# Minibinder substitutions against a peptidoglycan binding-like domain-containing protein

Target, a peptidoglycan binding-like domain-containing protein from Micromonospora: MRFGIALALSASMLFAGTPAVASPISVNALSTCNNWRSYNGADVPSYGTNVSCVLRRGNTGKGVFQLQVTMNVCYDYVLAIQGVYPLTADSQFGPSTEKAFRAVQRAVGVTDDGVYGPTTREAMLHQGSNGTGCKWV

Starting binder: MDKKEEIEEFYEEIVEALSKRKGGLTPEQEELLEEIYEEAYNDPDYTLKEFSNYLSNRMYLDEDGDVKPRKKR

The predicted pose of the binder on its target:
Amino acid sequence: MRFGIALALSASMLFAGTPAVASPISVNALSTCNNWRSYNGADVPSYGTNVSCVLRRGNTGKGVFQLQVTMNVCYDYVLAIQGVYPLTADSQFGPSTEKAFRAVQRAVGVTDDGVYGPTTREAMLHQGSNGTGCKWV
Amino acid sequence: MDKKEEIEEFYEEIVEALSKRKGGLTPEQEELLEEIYEEAYNDPDYTLKEFSNYLSNRMYLDEDGDVKPRKKR
């Protein structure tokens, strides 16, 4: 019944003294997406030309707008389940945008922490440039 | 939870939510959703992520909230 002991022991015993590799908080070091760009055939939130950026509750601007559009286009059914479809693409990461985004995170099998970053970017589809459906980036 | 159980639960949630929207589901829309689900069910490698992303590329909701097919790409 106490296989939970293995959780602590396996982590410590297998690589004791291996720090920092688990520094998954790279999103805290990334700039806020302030724009969007075409990237791998899709319109993707960006900081300048860099798609490695973050969006979260309280952010505003063109990056938020593009995330909102992408969710409406590619995850309309997810938003409908949550009662937030269509999402107002107002460039403001407010409560409805957070609710929608967390639901998208769950649908694509990532932690629903409400933070758009590289991990979620790679897990979700984005609106295709030139109206070509939804694409991986 | 088993991958297929997770996909099944999500699929049932989708069908329920869409059935309650204005217009409901037509037989053609039900057939589309069933086709998408069966493809995931018959592929042992499908995850929830892959099912969700496949669904996103096979259908959309129009202005009236009606399920429409997408062109395959």

All structures and binding effects described here were computed, and none was measured.

1. With isoleucine in place of both Arg21 and Leu48 of the starting binder, predicted affinity was lower. Leu48 had rested against target Ala107, while Arg21 only grazed target Ala80 and Tyr85. The candidate could not be placed reliably on the target, and the starting design remained the running best.

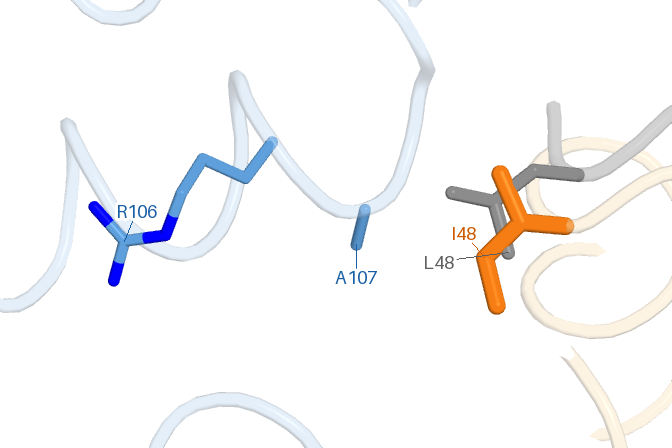
Isoleucine (orange) in place of binder Leu48 (gray), with target Arg106 and Ala107 (blue). Here and below, any dashes link polar atoms that lie close in one sampled model; a bond that most other predictions lack is treated as absent in the text.

2. Aspartate in place of Ser56 and Asn57, with histidine in place of Arg73, was predicted to diminish binding. Ser56 had hydrogen-bonded to target Tyr77 and the backbone of target Cys74. Aspartate lacks serine's donor hydroxyl, a possible cause, but no dependable complex emerged to check this.

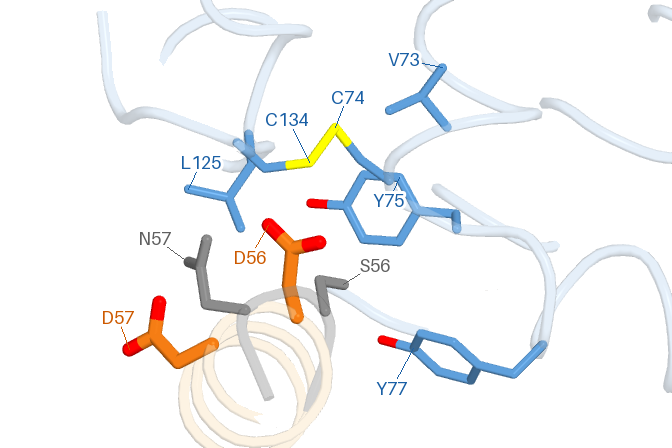
Aspartate in place of Ser56 and Asn57, overlaid on the earlier pose beside target Cys74, Tyr77 and Cys134.

3. Arginine in place of Lys49, with alanine in place of Ser52 and Asn53, was predicted to boost binding and became the running best. Arg49 kept lysine's contacts with target Val108, Ala123 and Trp136 and added a hydrogen bond to the Ala123 backbone. Both alanines gave up side-chain hydrogen bonds, and Ser56 lost its bond to target Tyr77. Ala52 still bonded through its backbone to that tyrosine and Ala53 still met target Leu125 and Trp136, suggesting that small nonpolar groups sufficed here.

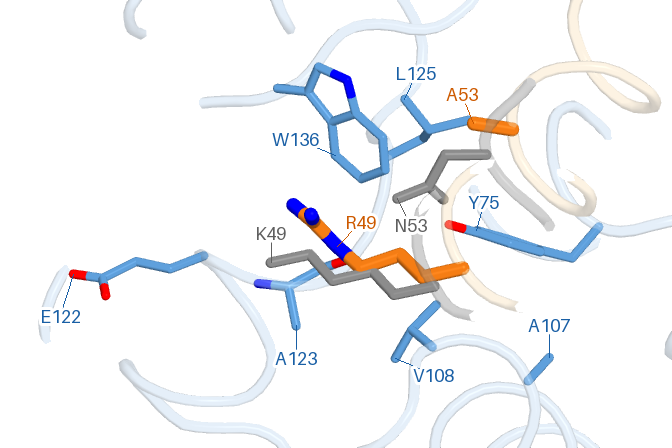
Arginine in place of Lys49 and alanine in place of Asn53, with target Ala123, Leu125 and Trp136.

4. Glycine in place of Arg49 and Ala53, plus phenylalanine in place of Asn57, gave much lower predicted affinity. The binding geometry was uncertain, but the glycines removed side chains that had covered target Trp136 and may also have loosened the binder's third helix.

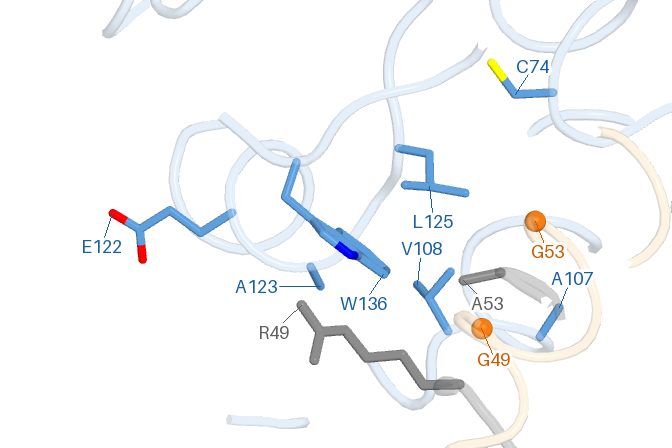
Glycine in place of Arg49 and Ala53, with target Val108, Leu125 and Trp136.

5. The candidate with phenylalanine in place of Ile14 and lysine in place of Arg21 was expected to be a much weaker binder. Ile14 had nestled against target Tyr77 and Ile81, where a ring may have been too bulky, though the new contacts could not be established.

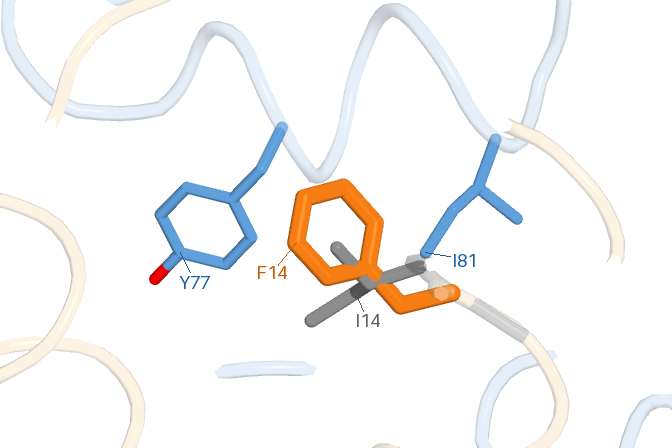
Phenylalanine in place of Ile14, with target Tyr77 and Ile81.

6. Tyrosine in place of Leu18 was predicted to diminish binding greatly. Leucine had only brushed target Ala80, so the cost probably came from accommodating tyrosine, perhaps its polar hydroxyl. No reliable bound arrangement was found.

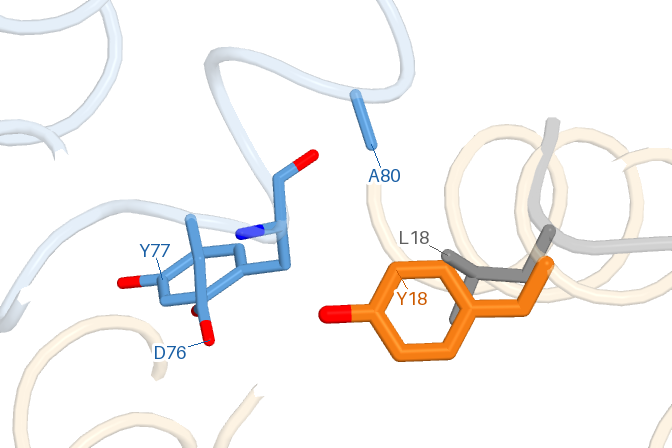
Tyrosine in place of Leu18, with target Asp76, Tyr77 and Ala80.

7. With histidine in place of Asn57, predicted affinity was higher, and the substitution was carried forward. Asparagine had made marginal contact with target Cys134 and histidine had no consistent partner, so the contacts did not explain the gain.

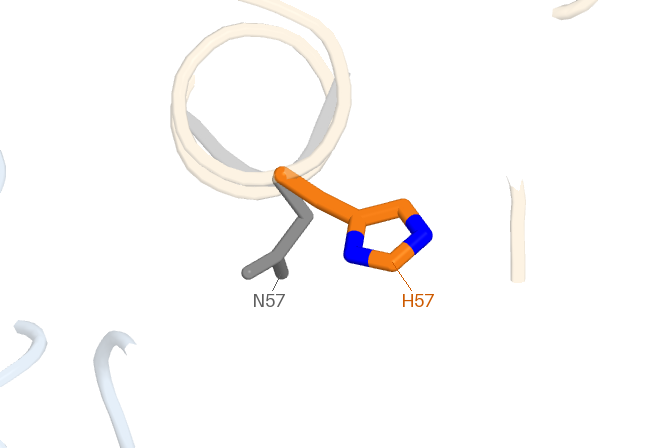
Histidine in place of Asn57, with the earlier binder overlaid on the new pose.

8. Aspartate in place of Glu38, phenylalanine in place of Leu55 and glutamate in place of Leu61 left predicted affinity far lower. Leu55 had touched target Tyr77, while Leu61 lay against target Asp76 and Tyr85 and bonded to both through its backbone. Glutamate may have been repelled by that aspartate, although the candidate's placement was unresolved.

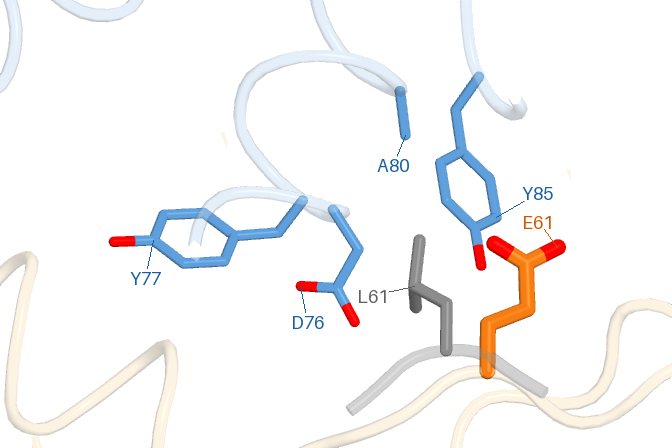
Glutamate in place of Leu61, overlaid on the earlier pose beside target Asp76 and Tyr85.

9. Valine in place of Lys4 and phenylalanine in place of Arg49 were expected to make a far weaker binder. Lys4 had no regular target contact, whereas Arg49 had bonded to the target backbone at Glu122 and Ala123. Phenylalanine cannot donate such hydrogen bonds, a plausible cause in the absence of a trustworthy complex.

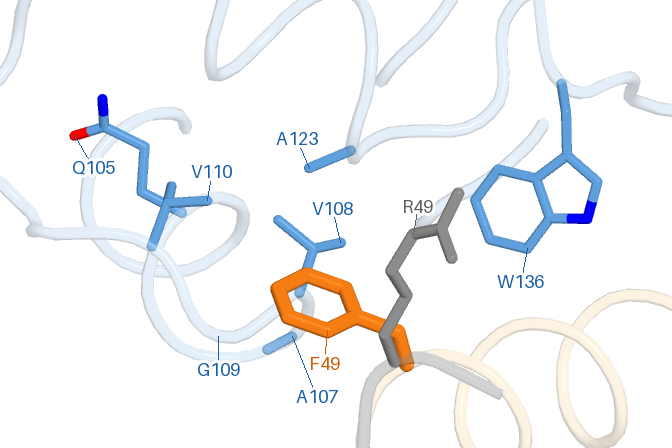
Phenylalanine in place of Arg49, overlaid on the earlier pose beside target Val108, Ala123 and Trp136.

10. Arginine in place of Glu8 and asparagine in place of Asp66 were predicted to boost binding, and both entered the running best. Neither position consistently touched the target before or after. The pair made the binder less negative, but the contacts offered no explanation.

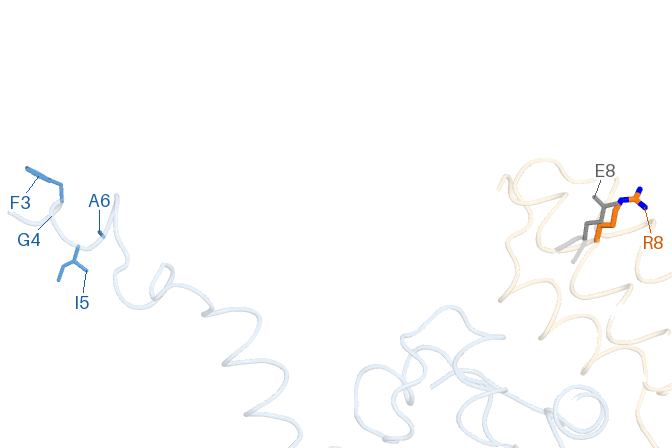
Arginine in place of binder Glu8, with target Phe3, Gly4, Ile5 and Ala6.

11. With phenylalanine in place of Leu18 and lysine in place of Glu34, the candidate was expected to be a stronger binder and became the running best. Phe18 lay against target Tyr77, Ala80 and Ile81, where leucine had scarcely reached Ala80, while position 34 stayed out of steady contact. Ala52 gained contact with target Ala107 and Met59 with target Tyr77, though Leu61 lost its hydrogen bond to target Tyr85. Fuller hydrophobic packing probably helped, and the contrast with candidate 6 suggested that this patch suited a ring without a hydroxyl.

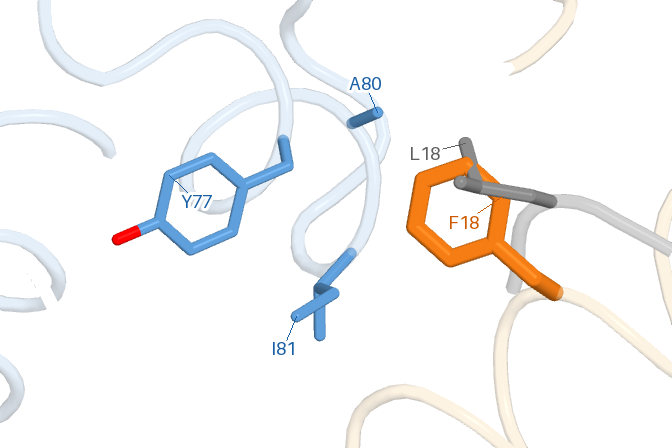
Phenylalanine in place of Leu18, with target Tyr77, Ala80 and Ile81.

12. Tyrosine in place of Arg49 and aspartate in place of Ala53 were predicted to diminish binding sharply. Both original residues had touched target Trp136, and Ala53 also met target Leu125. The new geometry was unclear, but burying a carboxylate against these nonpolar groups would probably be costly.

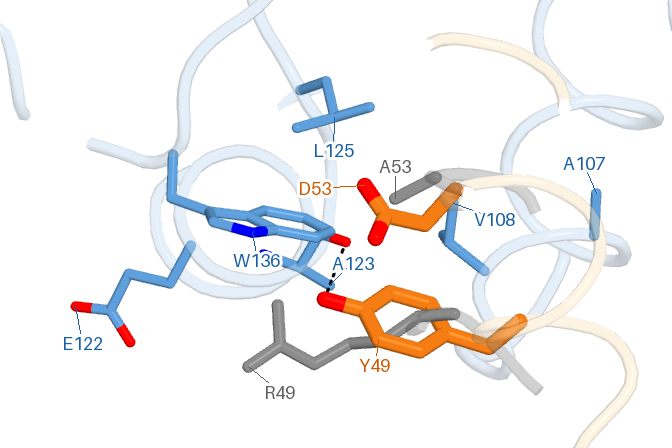
Tyrosine in place of Arg49 and aspartate in place of Ala53, with target Ala123, Leu125 and Trp136.

13. Lysine in place of Arg21 and alanine in place of Tyr46 gave higher predicted affinity, and both were kept. Neither new loop residue held a target contact, so the effect may have been indirect. Arg49 gained a hydrogen bond to the target's Glu122 backbone, and His57 now touched target Leu125 and bonded to the target's Cys134 backbone, while Ala52 lost contact with target Ala107. Lysine's acceptance here pointed to Phe14 as the likelier problem in candidate 5.

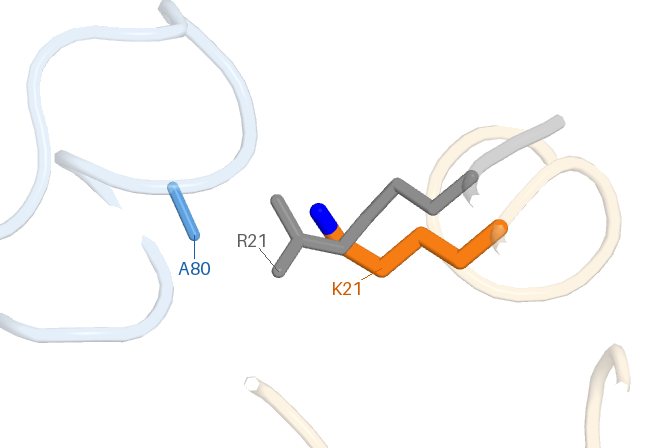
Lysine in place of Arg21, with target Ala80.

14. With tyrosine in place of Glu13, glutamine in place of Leu48 and tryptophan in place of Arg49, predicted affinity was much lower. Glu13 had only skimmed target Ile81 and Gln82. Disturbing Leu48's contact with target Ala107 or Arg49's bond to target Glu122 seemed likelier causes, though the complex could not be modelled with confidence.

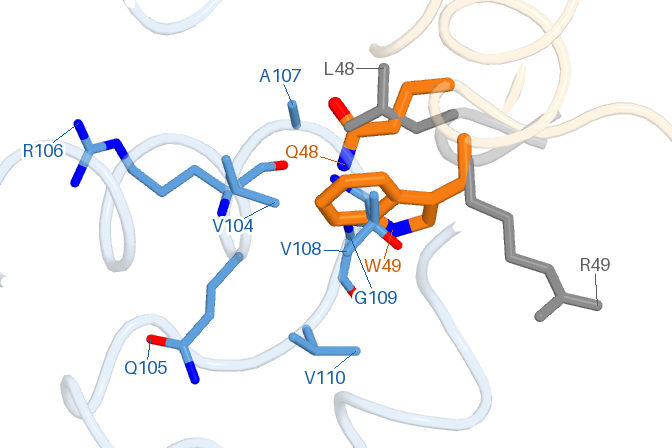
Glutamine in place of Leu48 and tryptophan in place of Arg49, overlaid on the earlier pose beside target Ala107 and Val108.

15. Aspartate in place of Glu16, isoleucine in place of Met59 and glutamine in place of Lys68 left predicted affinity essentially unchanged, so the running best stood. Ile59 preserved methionine's contact with target Tyr77, and the other two positions had no steady partners. Small changes elsewhere may have offset each other: Ser56 gained a hydrogen bond to that tyrosine, for example, while Ile14 lost contact with it.

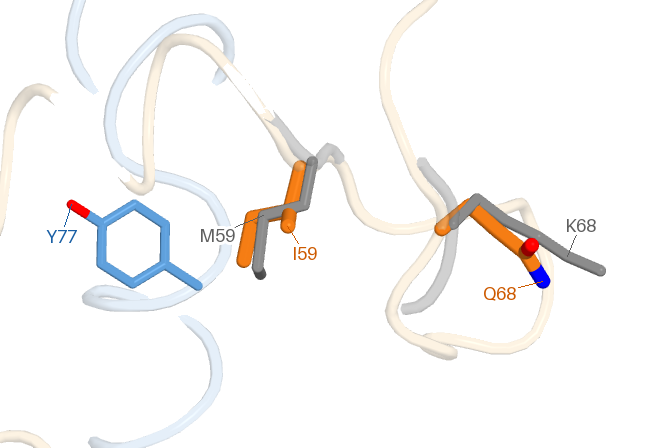
Isoleucine in place of Met59 and glutamine in place of Lys68, with target Tyr77.

16. Phenylalanine in place of Leu48 and alanine in place of Met59 were expected to yield a much weaker binder. They retained their respective target partners, Ala107 and Tyr77. However, Phe10 shifted from target Ala107 to target Val78 and Ile81, and the hydrogen bonds from Arg49 to target Glu122 and from Ala52 to target Tyr77 disappeared. The altered side-chain sizes may have changed how the helices sat.

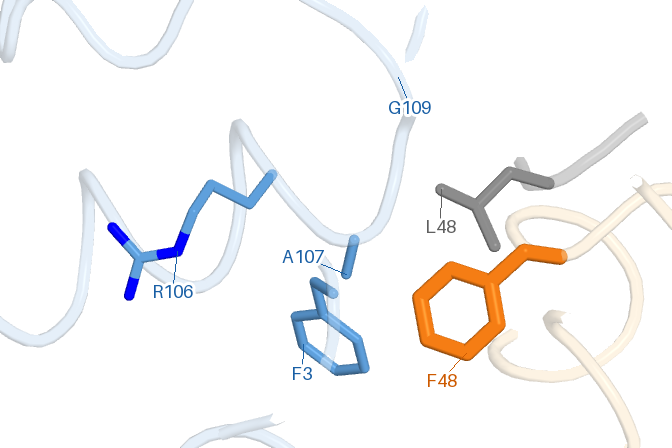
Phenylalanine in place of Leu48, with target Arg106, Ala107 and Gly109.

17. Methionine in place of Phe10, serine in place of Ala17 and phenylalanine in place of Leu55 were predicted to diminish binding severely. Positions 10 and 55 still met target Tyr77, but Met10 lacked phenylalanine's contact with target Ala107, and Leu61 parted from the tyrosine. Ser17 kept alanine's contact with nonpolar target Ile81, where its hydroxyl may have been a poor match.

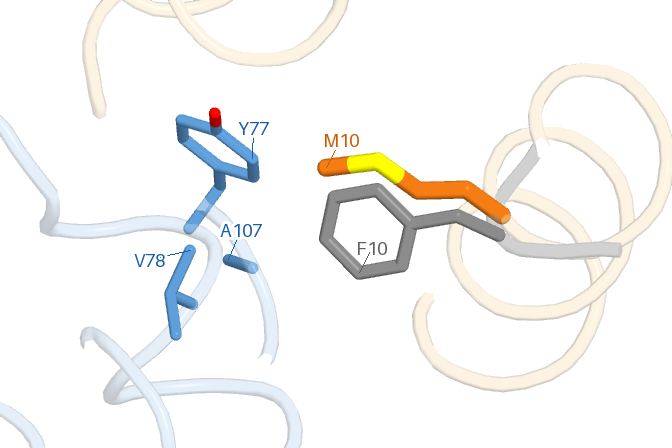
Methionine in place of Phe10, with target Tyr77, Val78 and Ala107.

Candidate 13 was the best overall, with a confidently modelled interface and far higher predicted affinity than the start. Its sequence was: MDKKEEIREFYEEIVEAFSKKKGGLTPEQEELLKEIYEEAYNDPDATLREFAAYLSHRMYLDEDGNVKPRKKR

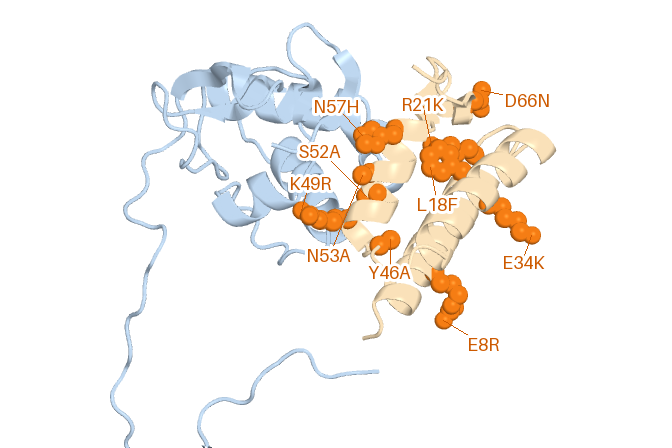
The final complex, with the target pale blue, the binder pale orange and side chains that differ from the start as orange spheres.

The predictions favored a hydrophobic binder face around target Tyr77 and Ile81, built from Phe10, Ile14, Ala17, Phe18, Leu55, Met59 and Leu61, with Leu48 against target Ala107. Position 49 did best with a long, positive hydrogen-bond donor lying along target Val108, Ala123 and Trp136, alongside small alanines at 52 and 53. Arg49, Ser56 and His57 supplied hydrogen bonds to the target's backbone, while the backbones of Ala52 and Leu61 bonded to target Tyr77 and Asp76.

The predictions most clearly disfavored tyrosine at binder position 18, which was tested alone. The other things to avoid came from combined substitutions and were less certain: glycine or aromatics at 49, glycine at 53, acidic residues at 53, 56, 57 or 61, phenylalanine at 14 or 55, and replacements for Leu48.